Side-chain swaps in a nanobody against UvrC

The target is the GIY-YIG domain of UvrABC system protein C from Methanococcoides burtonii: ELPGVYLMKDISDNIIYIGKAKSLKKRVSQYFQSSKNHSSKTRAMVRKIADVDYIVTESEVAALILEANLVKKNRPHYNI

The starting binder is a 117-residue nanobody: DVQLVESGGGVVQPGGSLRLSCVASGYTSGLILYGWYRQAPGKEREKVAHINTRGNTNYADSAKGRFTISRDESKNTVYLQMNSLRPEDTAAYYCRATNGYFLIKYWGQGTLVTVSS

Folding the sequences together gives this model.
């Protein structure tokens, strides 16, 4: 398991969502699985994802801090 | 351990059409995103279109109305139908796929498209 921060990007390479996870592979995959339980906002976001980048961190605490800093800097459309 | 092989490139007159194919093999069950990119001589590689495993598509402005991305799940193949081709579409076209479990991005070797009279 690899903790870290993932960056969802649209076709124009704009960051549209930033998230953290205990396990990057489980979290990212879940967005694209057949999931009738996704909110309409999440489904709209998934339709726009053209690329996913990630930053592995040494711990979950490091991921939390990095995620907060990147959200503040980038203000992605789908982050609340 | 995913291989992507593009085909369908070639030389075509302005206004013509080509259909690019990208066949994925190996461990394909984890792939979540497929895309076509292109790189013209002296330019940066740019995104052209993408399709996800749910069938959602998006296009760069340069491709809208002329190009159509599609996917045949049973053949693990992604297509790019290119119509109304212009000289500025001349580029090497690359297929890309992203594995959602390992966050690995795979590229094909590219197929050359030349639009000239």
């Amino acid at each position: 398991e690899l903790p870290g921060v993932y960056l969802m990007k649209d076709i124009s390479d704009n960051i549209i969502y930033i998230g953290k996870a205990k396990s990057l592979k489980k979290r990212v995959s879940q967005y694209f699985q057949s999931s009738k339980n996704h909110s309409s906002k999440t489904r709209a976001m998934v339709r726009k994802i053209a690329d996913v980048d990630y930053i592995v961190t040494e711990s979950e605490v490091a991921a939390l801090i990095l995620e907060a800093n990147l959200v503040k800097k980038n203000r992605p459309h789908y982050n609340i | 351990d995913v291989q992507l092989v593009e085909s369908g490139g070639g030389v075509v007159q302005p206004g013509g059409s080509l259909r690019l194919s990208c066949v994925a093999s190996g461990y394909t069950s984890g792939l979540i995103l497929y895309g076509w990119y292109r790189q013209a001589p002296g330019k940066e590689r740019e995104k052209v279109a993408h399709i996800n495993t749910r069938g959602n598509t998006n296009y760069a402005d340069s491709a809208k109305g002329r190009f159509t991305i599609s996917r045949d799940e049973s053949k693990n193949t992604v297509y790019l139908q290119m119509n109304s081709l212009r000289p500025e579409d001349t580029a090497a076209y690359y297929c890309r796929a992203t594995n959602g479990y390992f966050l690995i991005k795979y590229w094909g070797q590219g197929t050359l498209v030349t639009v000239s009279s």

In the starting model, the binder's CDR1 and CDR2 loops gather around target Phe32 and Ile49. CDR3 reaches target Leu24, Val28, Ser29 and Tyr54, while its Arg96 and Lys105 meet an acidic strand carrying target Asp51 and Asp53. Framework Lys47 pairs with target Asp13. Numbering is sequential along each chain and follows no antibody scheme.

Every structure and binding outcome here is computed, not measured. Each mutant is built on and compared with the working design, the best so far.

1. The p.Leu103Asp mutant is predicted to bind the target better. In CDR3, leucine rests against target Leu24, Val28 and Tyr54, whereas aspartate forms a salt bridge with target Lys25. Pairing these charges plausibly outweighs the lost hydrophobic contact, although contacts elsewhere also shift. The swap is carried forward.

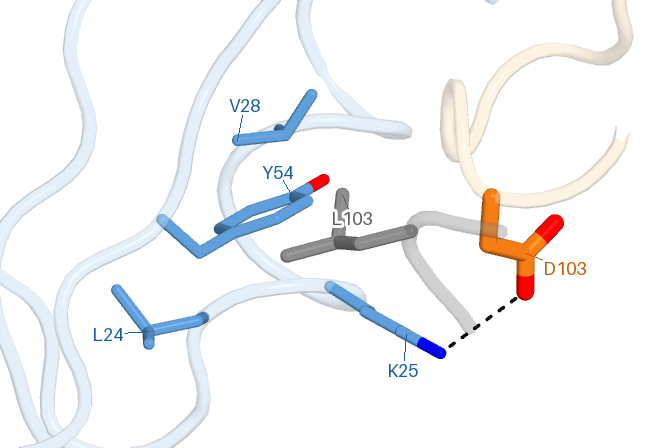
The p.Leu103Asp site, with the old side chain gray, the new one orange, and target Leu24, Lys25, Val28 and Tyr54 blue. Throughout, dashed lines are the polar contacts of just the one model drawn; the text counts only contacts that most of the models share.

2. Following p.Thr98Leu, predicted affinity decreases. This CDR3 threonine has no steady partner, and leucine reaches target Val52. However, binder Arg96 and Tyr101 lose hydrogen bonds to target Ala50 and Tyr54, respectively, which may cost more than the new contacts return. Threonine stays.

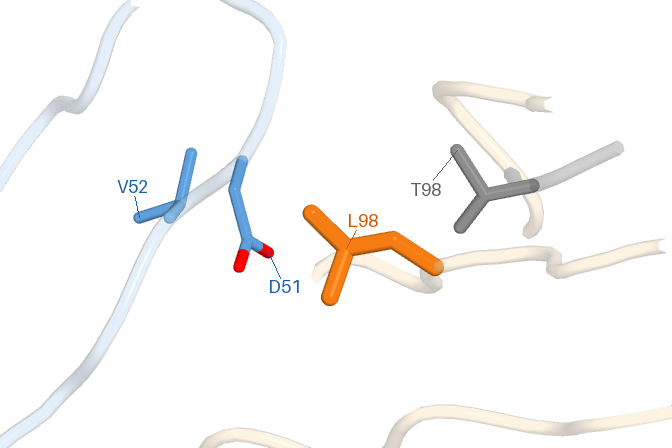
The p.Thr98Leu site beside target Asp51 and Val52.

3. For p.Arg54Gln + p.Tyr59His + p.Phe102Gly, the computed change in binding is a decrease. In CDR2, Gln54 gains hydrogen bonds to the backbone of target Phe32 and Gln33, and position 59 remains peripheral. In CDR3, glycine removes a ring that lies against target Phe32, Ile49, Asp51 and Val52. That loss is a likely cause, but the swaps are not tested separately. None is kept.

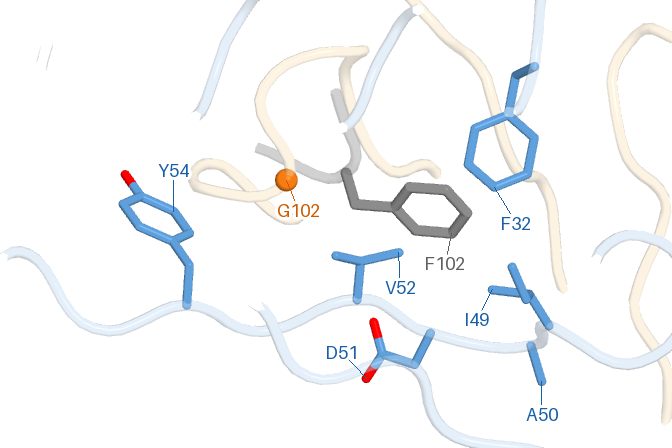
The p.Phe102Gly site with target Phe32, Ile49, Asp51 and Val52.

4. The binder bearing p.Tyr59Phe is expected to hold the target about as well as the working design. Either ring only grazes target Ile11, so the hydroxyl of this CDR2 tyrosine seems to contribute little. The working design is unchanged.

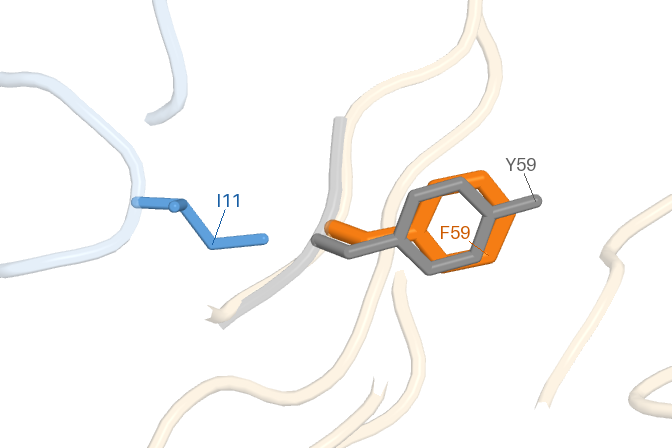
The p.Tyr59Phe site near target Ile11.

5. Modelling suggests that p.Leu33Trp + p.Gly100Phe + p.Phe102Tyr greatly loosens binding. Beforehand, CDR1 Leu33 touches target Ala50, binder Gly100 skims the target helix around Ser29, and binder Phe102 sits against target Phe32 and Ile49. The mutant cannot be placed reliably, so its contacts are unknown. Every swap adds bulk, making crowding a possible explanation. All are dropped.

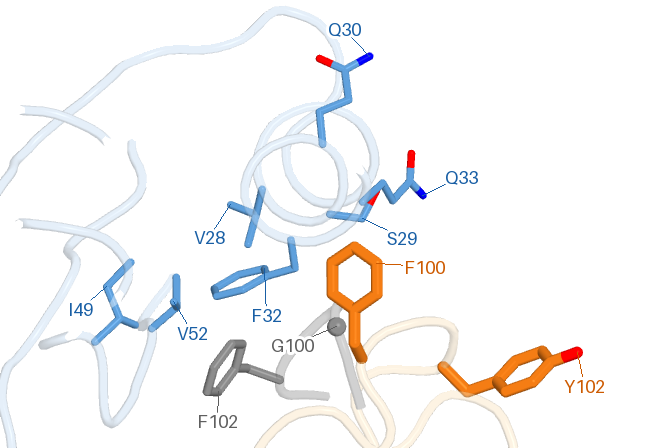
The p.Gly100Phe + p.Phe102Tyr sites, with the mutant laid onto the earlier pose, near target Val28, Ser29, Phe32 and Ile49.

6. According to the prediction, the p.Arg54Leu mutant binds better than the working design. The CDR2 arginine only brushes target Ser35, while leucine settles against target Phe32. The backbone of binder Thr57 also gains a hydrogen bond to target Arg47. A compact hydrophobic side chain probably suits this aromatic neighbour better than a long, unpaired charged one. Leu54 is kept.

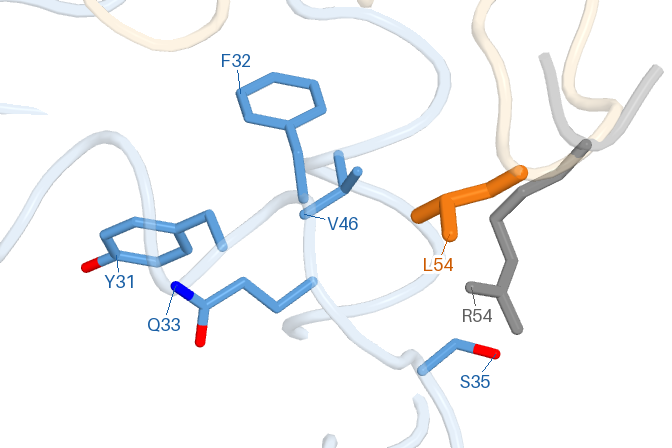
The p.Arg54Leu site with target Phe32, Gln33, Ser35 and Val46.

7. The p.Phe102Tyr mutant is predicted to bind far worse. Phenylalanine nestles among target Val28, Phe32, Ile49, Asp51 and Val52, but tyrosine makes only glancing contact with target Leu2 and Tyr54. The added hydroxyl presumably fits poorly in that largely nonpolar patch, where burying it without a partner would be costly. Phenylalanine stays.

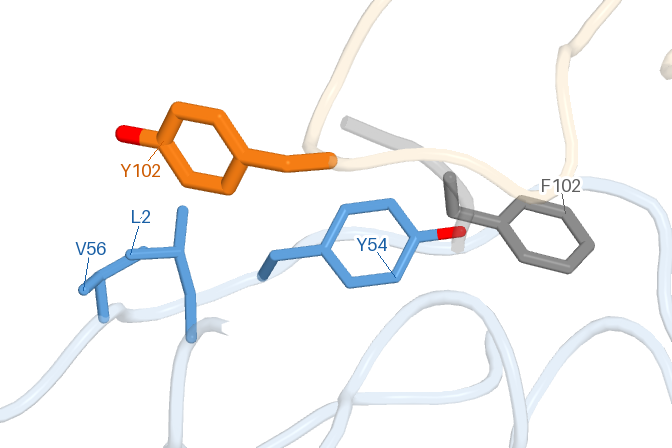
The p.Phe102Tyr site, with the old binder laid onto the new pose, near target Leu2, Tyr54 and Val56.

8. Following p.Tyr101Glu, computed affinity falls sharply. The CDR3 tyrosine lies along target Lys25 and Ser29, and its backbone hydrogen-bonds to target Tyr54. Glutamate retains only the Lys25 contact, without forming a salt bridge, and binder Phe102 loses target Phe32. A nearby opposite charge apparently cannot replace the ring's broad surface. The swap is discarded.

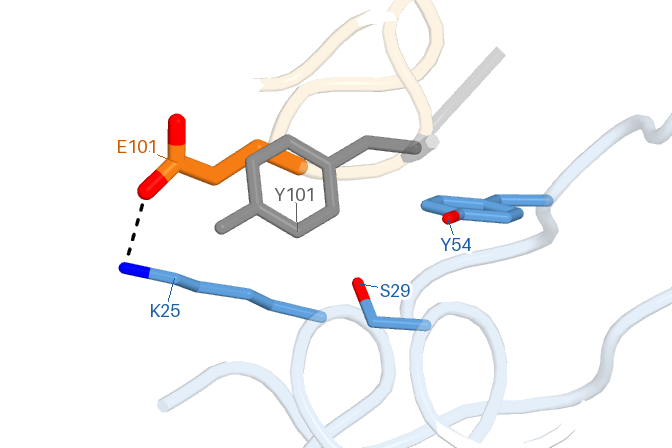
The p.Tyr101Glu site with target Lys25, Ser29 and Tyr54.

9. For p.Leu54Met + p.Thr57Tyr + p.Arg96Ile, the predicted effect is weaker binding. Binder position 54 moves from target Phe32 to Val46 and Arg47, while position 57 trades its backbone hydrogen bond for contact with target Ile11. Isoleucine at 96 loses the salt bridge to target Asp51 and the hydrogen bond to target Ala50. The missing charge may matter, but the whole pose changes, obscuring individual effects. None is carried forward.

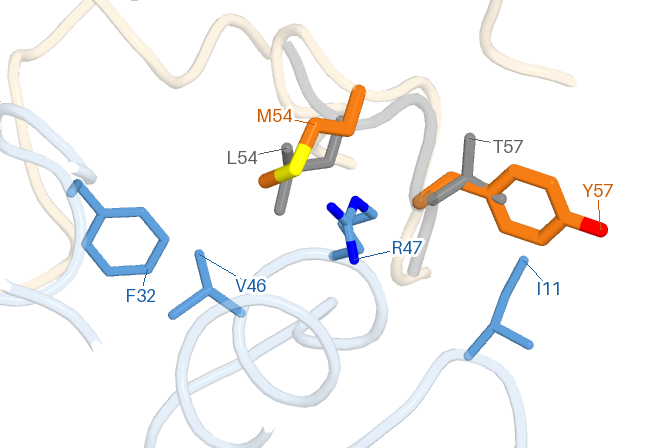
The p.Leu54Met + p.Thr57Tyr sites, with the old binder laid onto the new pose, near target Ile11, Phe32, Val46 and Arg47.

10. The binder bearing p.Tyr101Leu + p.Phe102Met + p.Asp103Phe is expected to hold the target far less well. Phe103 gives up the salt bridge to spread over target Leu24, Lys25, Val28, Val52 and Tyr54. Meanwhile, binder Leu101 scarcely reaches the target and Met102 finds no stable partner. The new ring seemingly cannot offset these combined losses, and the set is dropped.

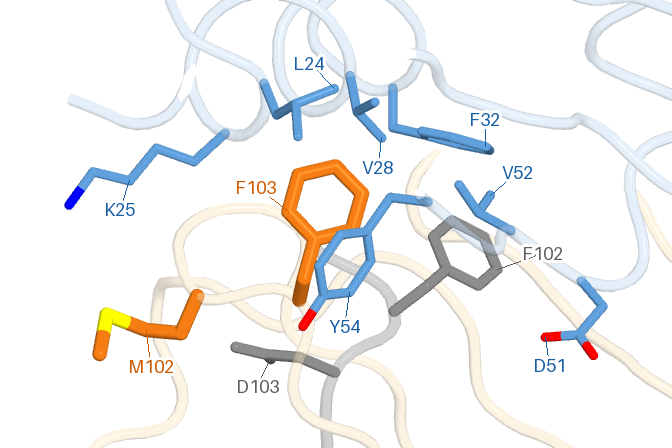
The p.Phe102Met + p.Asp103Phe sites with target Leu24, Lys25, Val28, Phe32, Val52 and Tyr54.

11. The modelled complex suggests that p.Thr98Leu + p.Asn99Ser + p.Ile104Thr tightens binding. None of these CDR3 positions has a steady target contact beforehand, and only Leu98 gains one, with target Asp51. Their neighbours rearrange: binder Tyr101 reaches target Lys26, and Phe102 shifts toward target Leu2. Since Leu98 alone is unfavorable in mutant 2, the benefit may depend on its companions or on the Leu54 adopted since. All three swaps are kept.

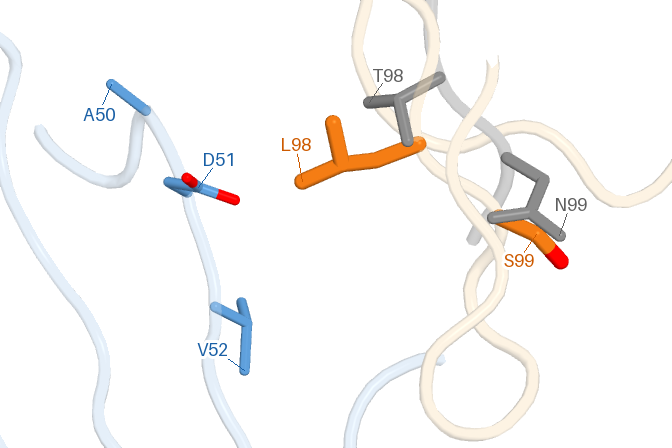
The p.Thr98Leu + p.Asn99Ser sites beside target Ala50, Asp51 and Val52.

12. According to the prediction, the p.Gly100Ser mutant binds far worse. Glycine only skims the target, whereas serine hydrogen-bonds to target Ser29. Yet binder Tyr101 loses target Lys26, and binder Phe102 loses both target Leu24 and its backbone hydrogen bond with target Lys25. Glycine's small size or backbone freedom may let the adjacent rings seat themselves. It stays.

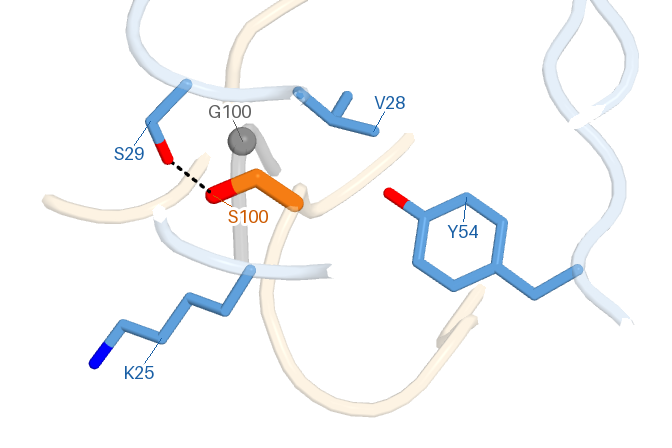
The p.Gly100Ser site with target Lys25, Val28, Ser29 and Tyr54.

13. The p.Tyr101Phe mutant is predicted to bind worse. Tyrosine contacts target Lys25 and Lys26, while phenylalanine keeps only Lys26. The hydroxyl may help position the ring on this polar surface, though no specific hydrogen bond explains its role. Tyrosine is retained.

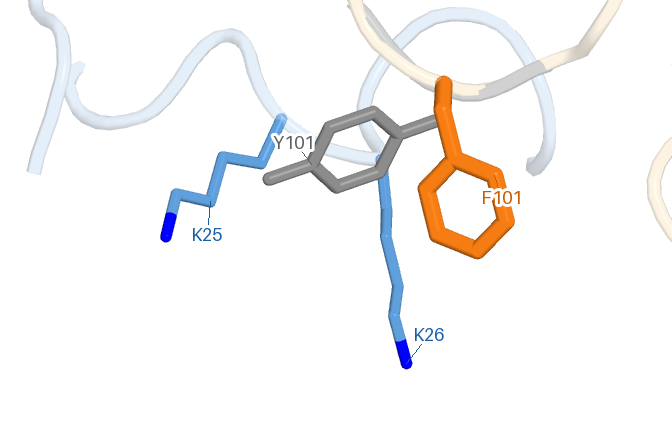
The p.Tyr101Phe site beside target Lys25 and Lys26.

14. Following p.Phe102Arg, modelled affinity drops steeply. The phenylalanine now lies among target Leu2, Leu24, Lys25, Tyr54 and Val56. Arginine keeps only the Tyr54 contact and loses the backbone hydrogen bond with Lys25. A flexible, charged side chain is probably a poor match for this mostly hydrophobic patch. The swap is dropped.

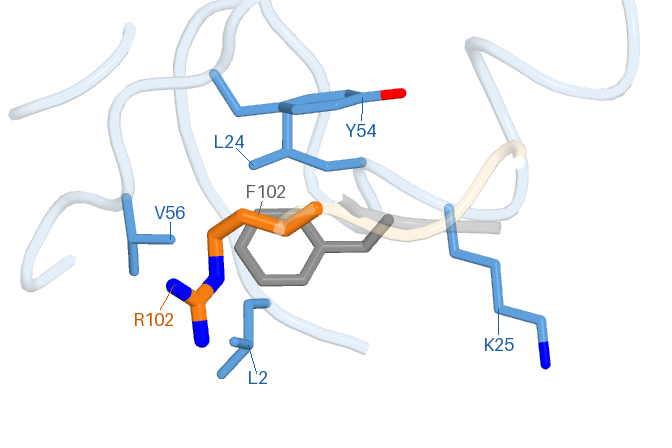
The p.Phe102Arg site with target Leu2, Leu24, Lys25, Tyr54 and Val56.

15. For p.Lys105Arg, the computed change in binding is negligible. Either CDR3 residue forms salt bridges with target Asp51 and Asp53 and hydrogen-bonds to the backbone of target Val52. Positive charge seems to matter more here than the group carrying it. Lysine stays.

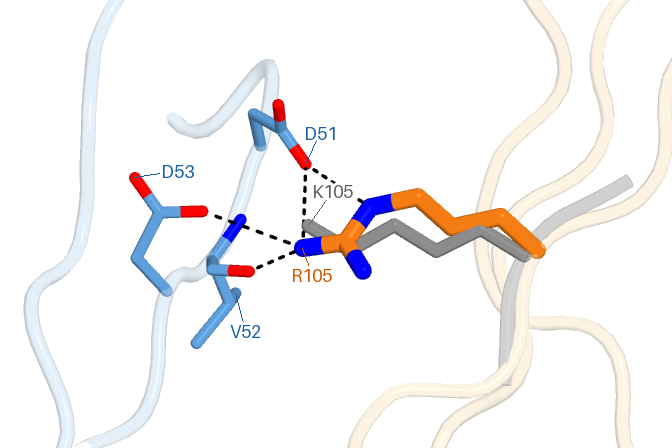
The p.Lys105Arg site with target Asp51, Val52 and Asp53.

16. The binder bearing p.His50Leu is expected to hold the target better than the working design. The CDR2 histidine touches target Ala50 and hydrogen-bonds to the backbone of target Ile49. Leucine gives up that bond, keeps Ala50 and adds target Ile11. Nonpolar contact appears to be worth more here, perhaps because histidine pays a price for shedding water. The swap is kept.

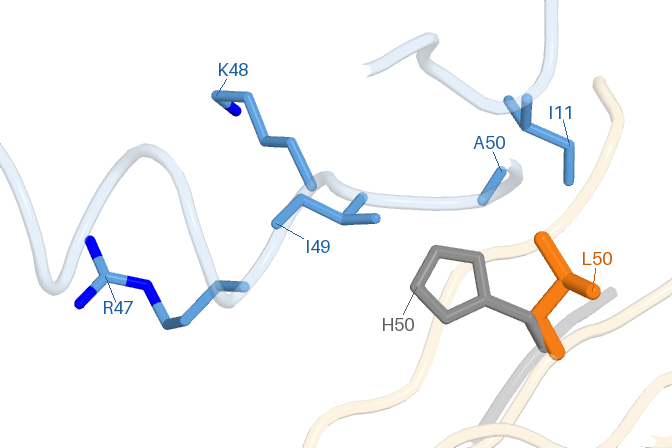
The p.His50Leu site with target Ile11, Ile49 and Ala50.

The best design overall carries p.His50Leu + p.Arg54Leu + p.Thr98Leu + p.Asn99Ser + p.Leu103Asp + p.Ile104Thr. It is predicted to bind far better than the starting nanobody, with a confidently modelled interface.

Its sequence is: DVQLVESGGGVVQPGGSLRLSCVASGYTSGLILYGWYRQAPGKEREKVALINTLGNTNYADSAKGRFTISRDESKNTVYLQMNSLRPEDTAAYYCRALSGYFDTKYWGQGTLVTVSS

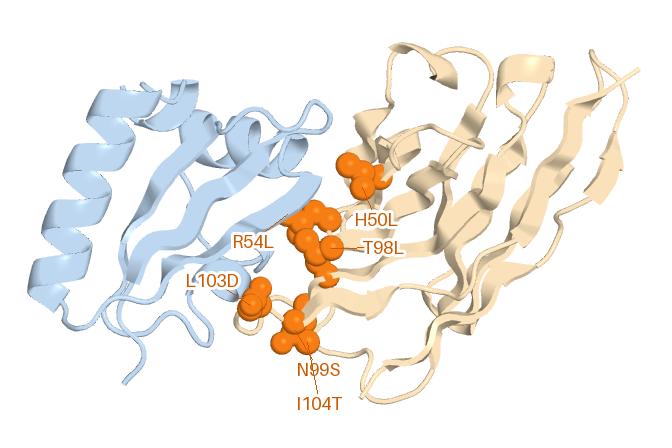
The whole final complex, with the target pale blue, the binder pale orange, and side chains that differ from the start as orange spheres.

Against this target, the predictions favor a CDR3 with glycine at 100, tyrosine at 101 against target Lys25 and Lys26, and phenylalanine at 102 among target Leu2, Leu24, Tyr54 and Val56. Aspartate is preferred to leucine at binder position 103, although it ends up against target Tyr54 without its earlier salt bridge. Binder Leu98, Ser99 and Thr104 are supported only as a set.

In CDR2, the predictions favor leucine at 50, facing target Ile11 and Ala50, and at 54, joining binder Ile32 and Asn52 around target Phe32. The favored models also keep positive charges opposite the target's aspartates: binder Lys47 at Asp13, Arg96 at Asp51, and lysine or arginine at 105 spanning Asp51 and Asp53. The predictions argue against enlarging binder Gly100, replacing either neighbouring ring even with a close relative, or gaining a local contact at the expense of the rest of the loop.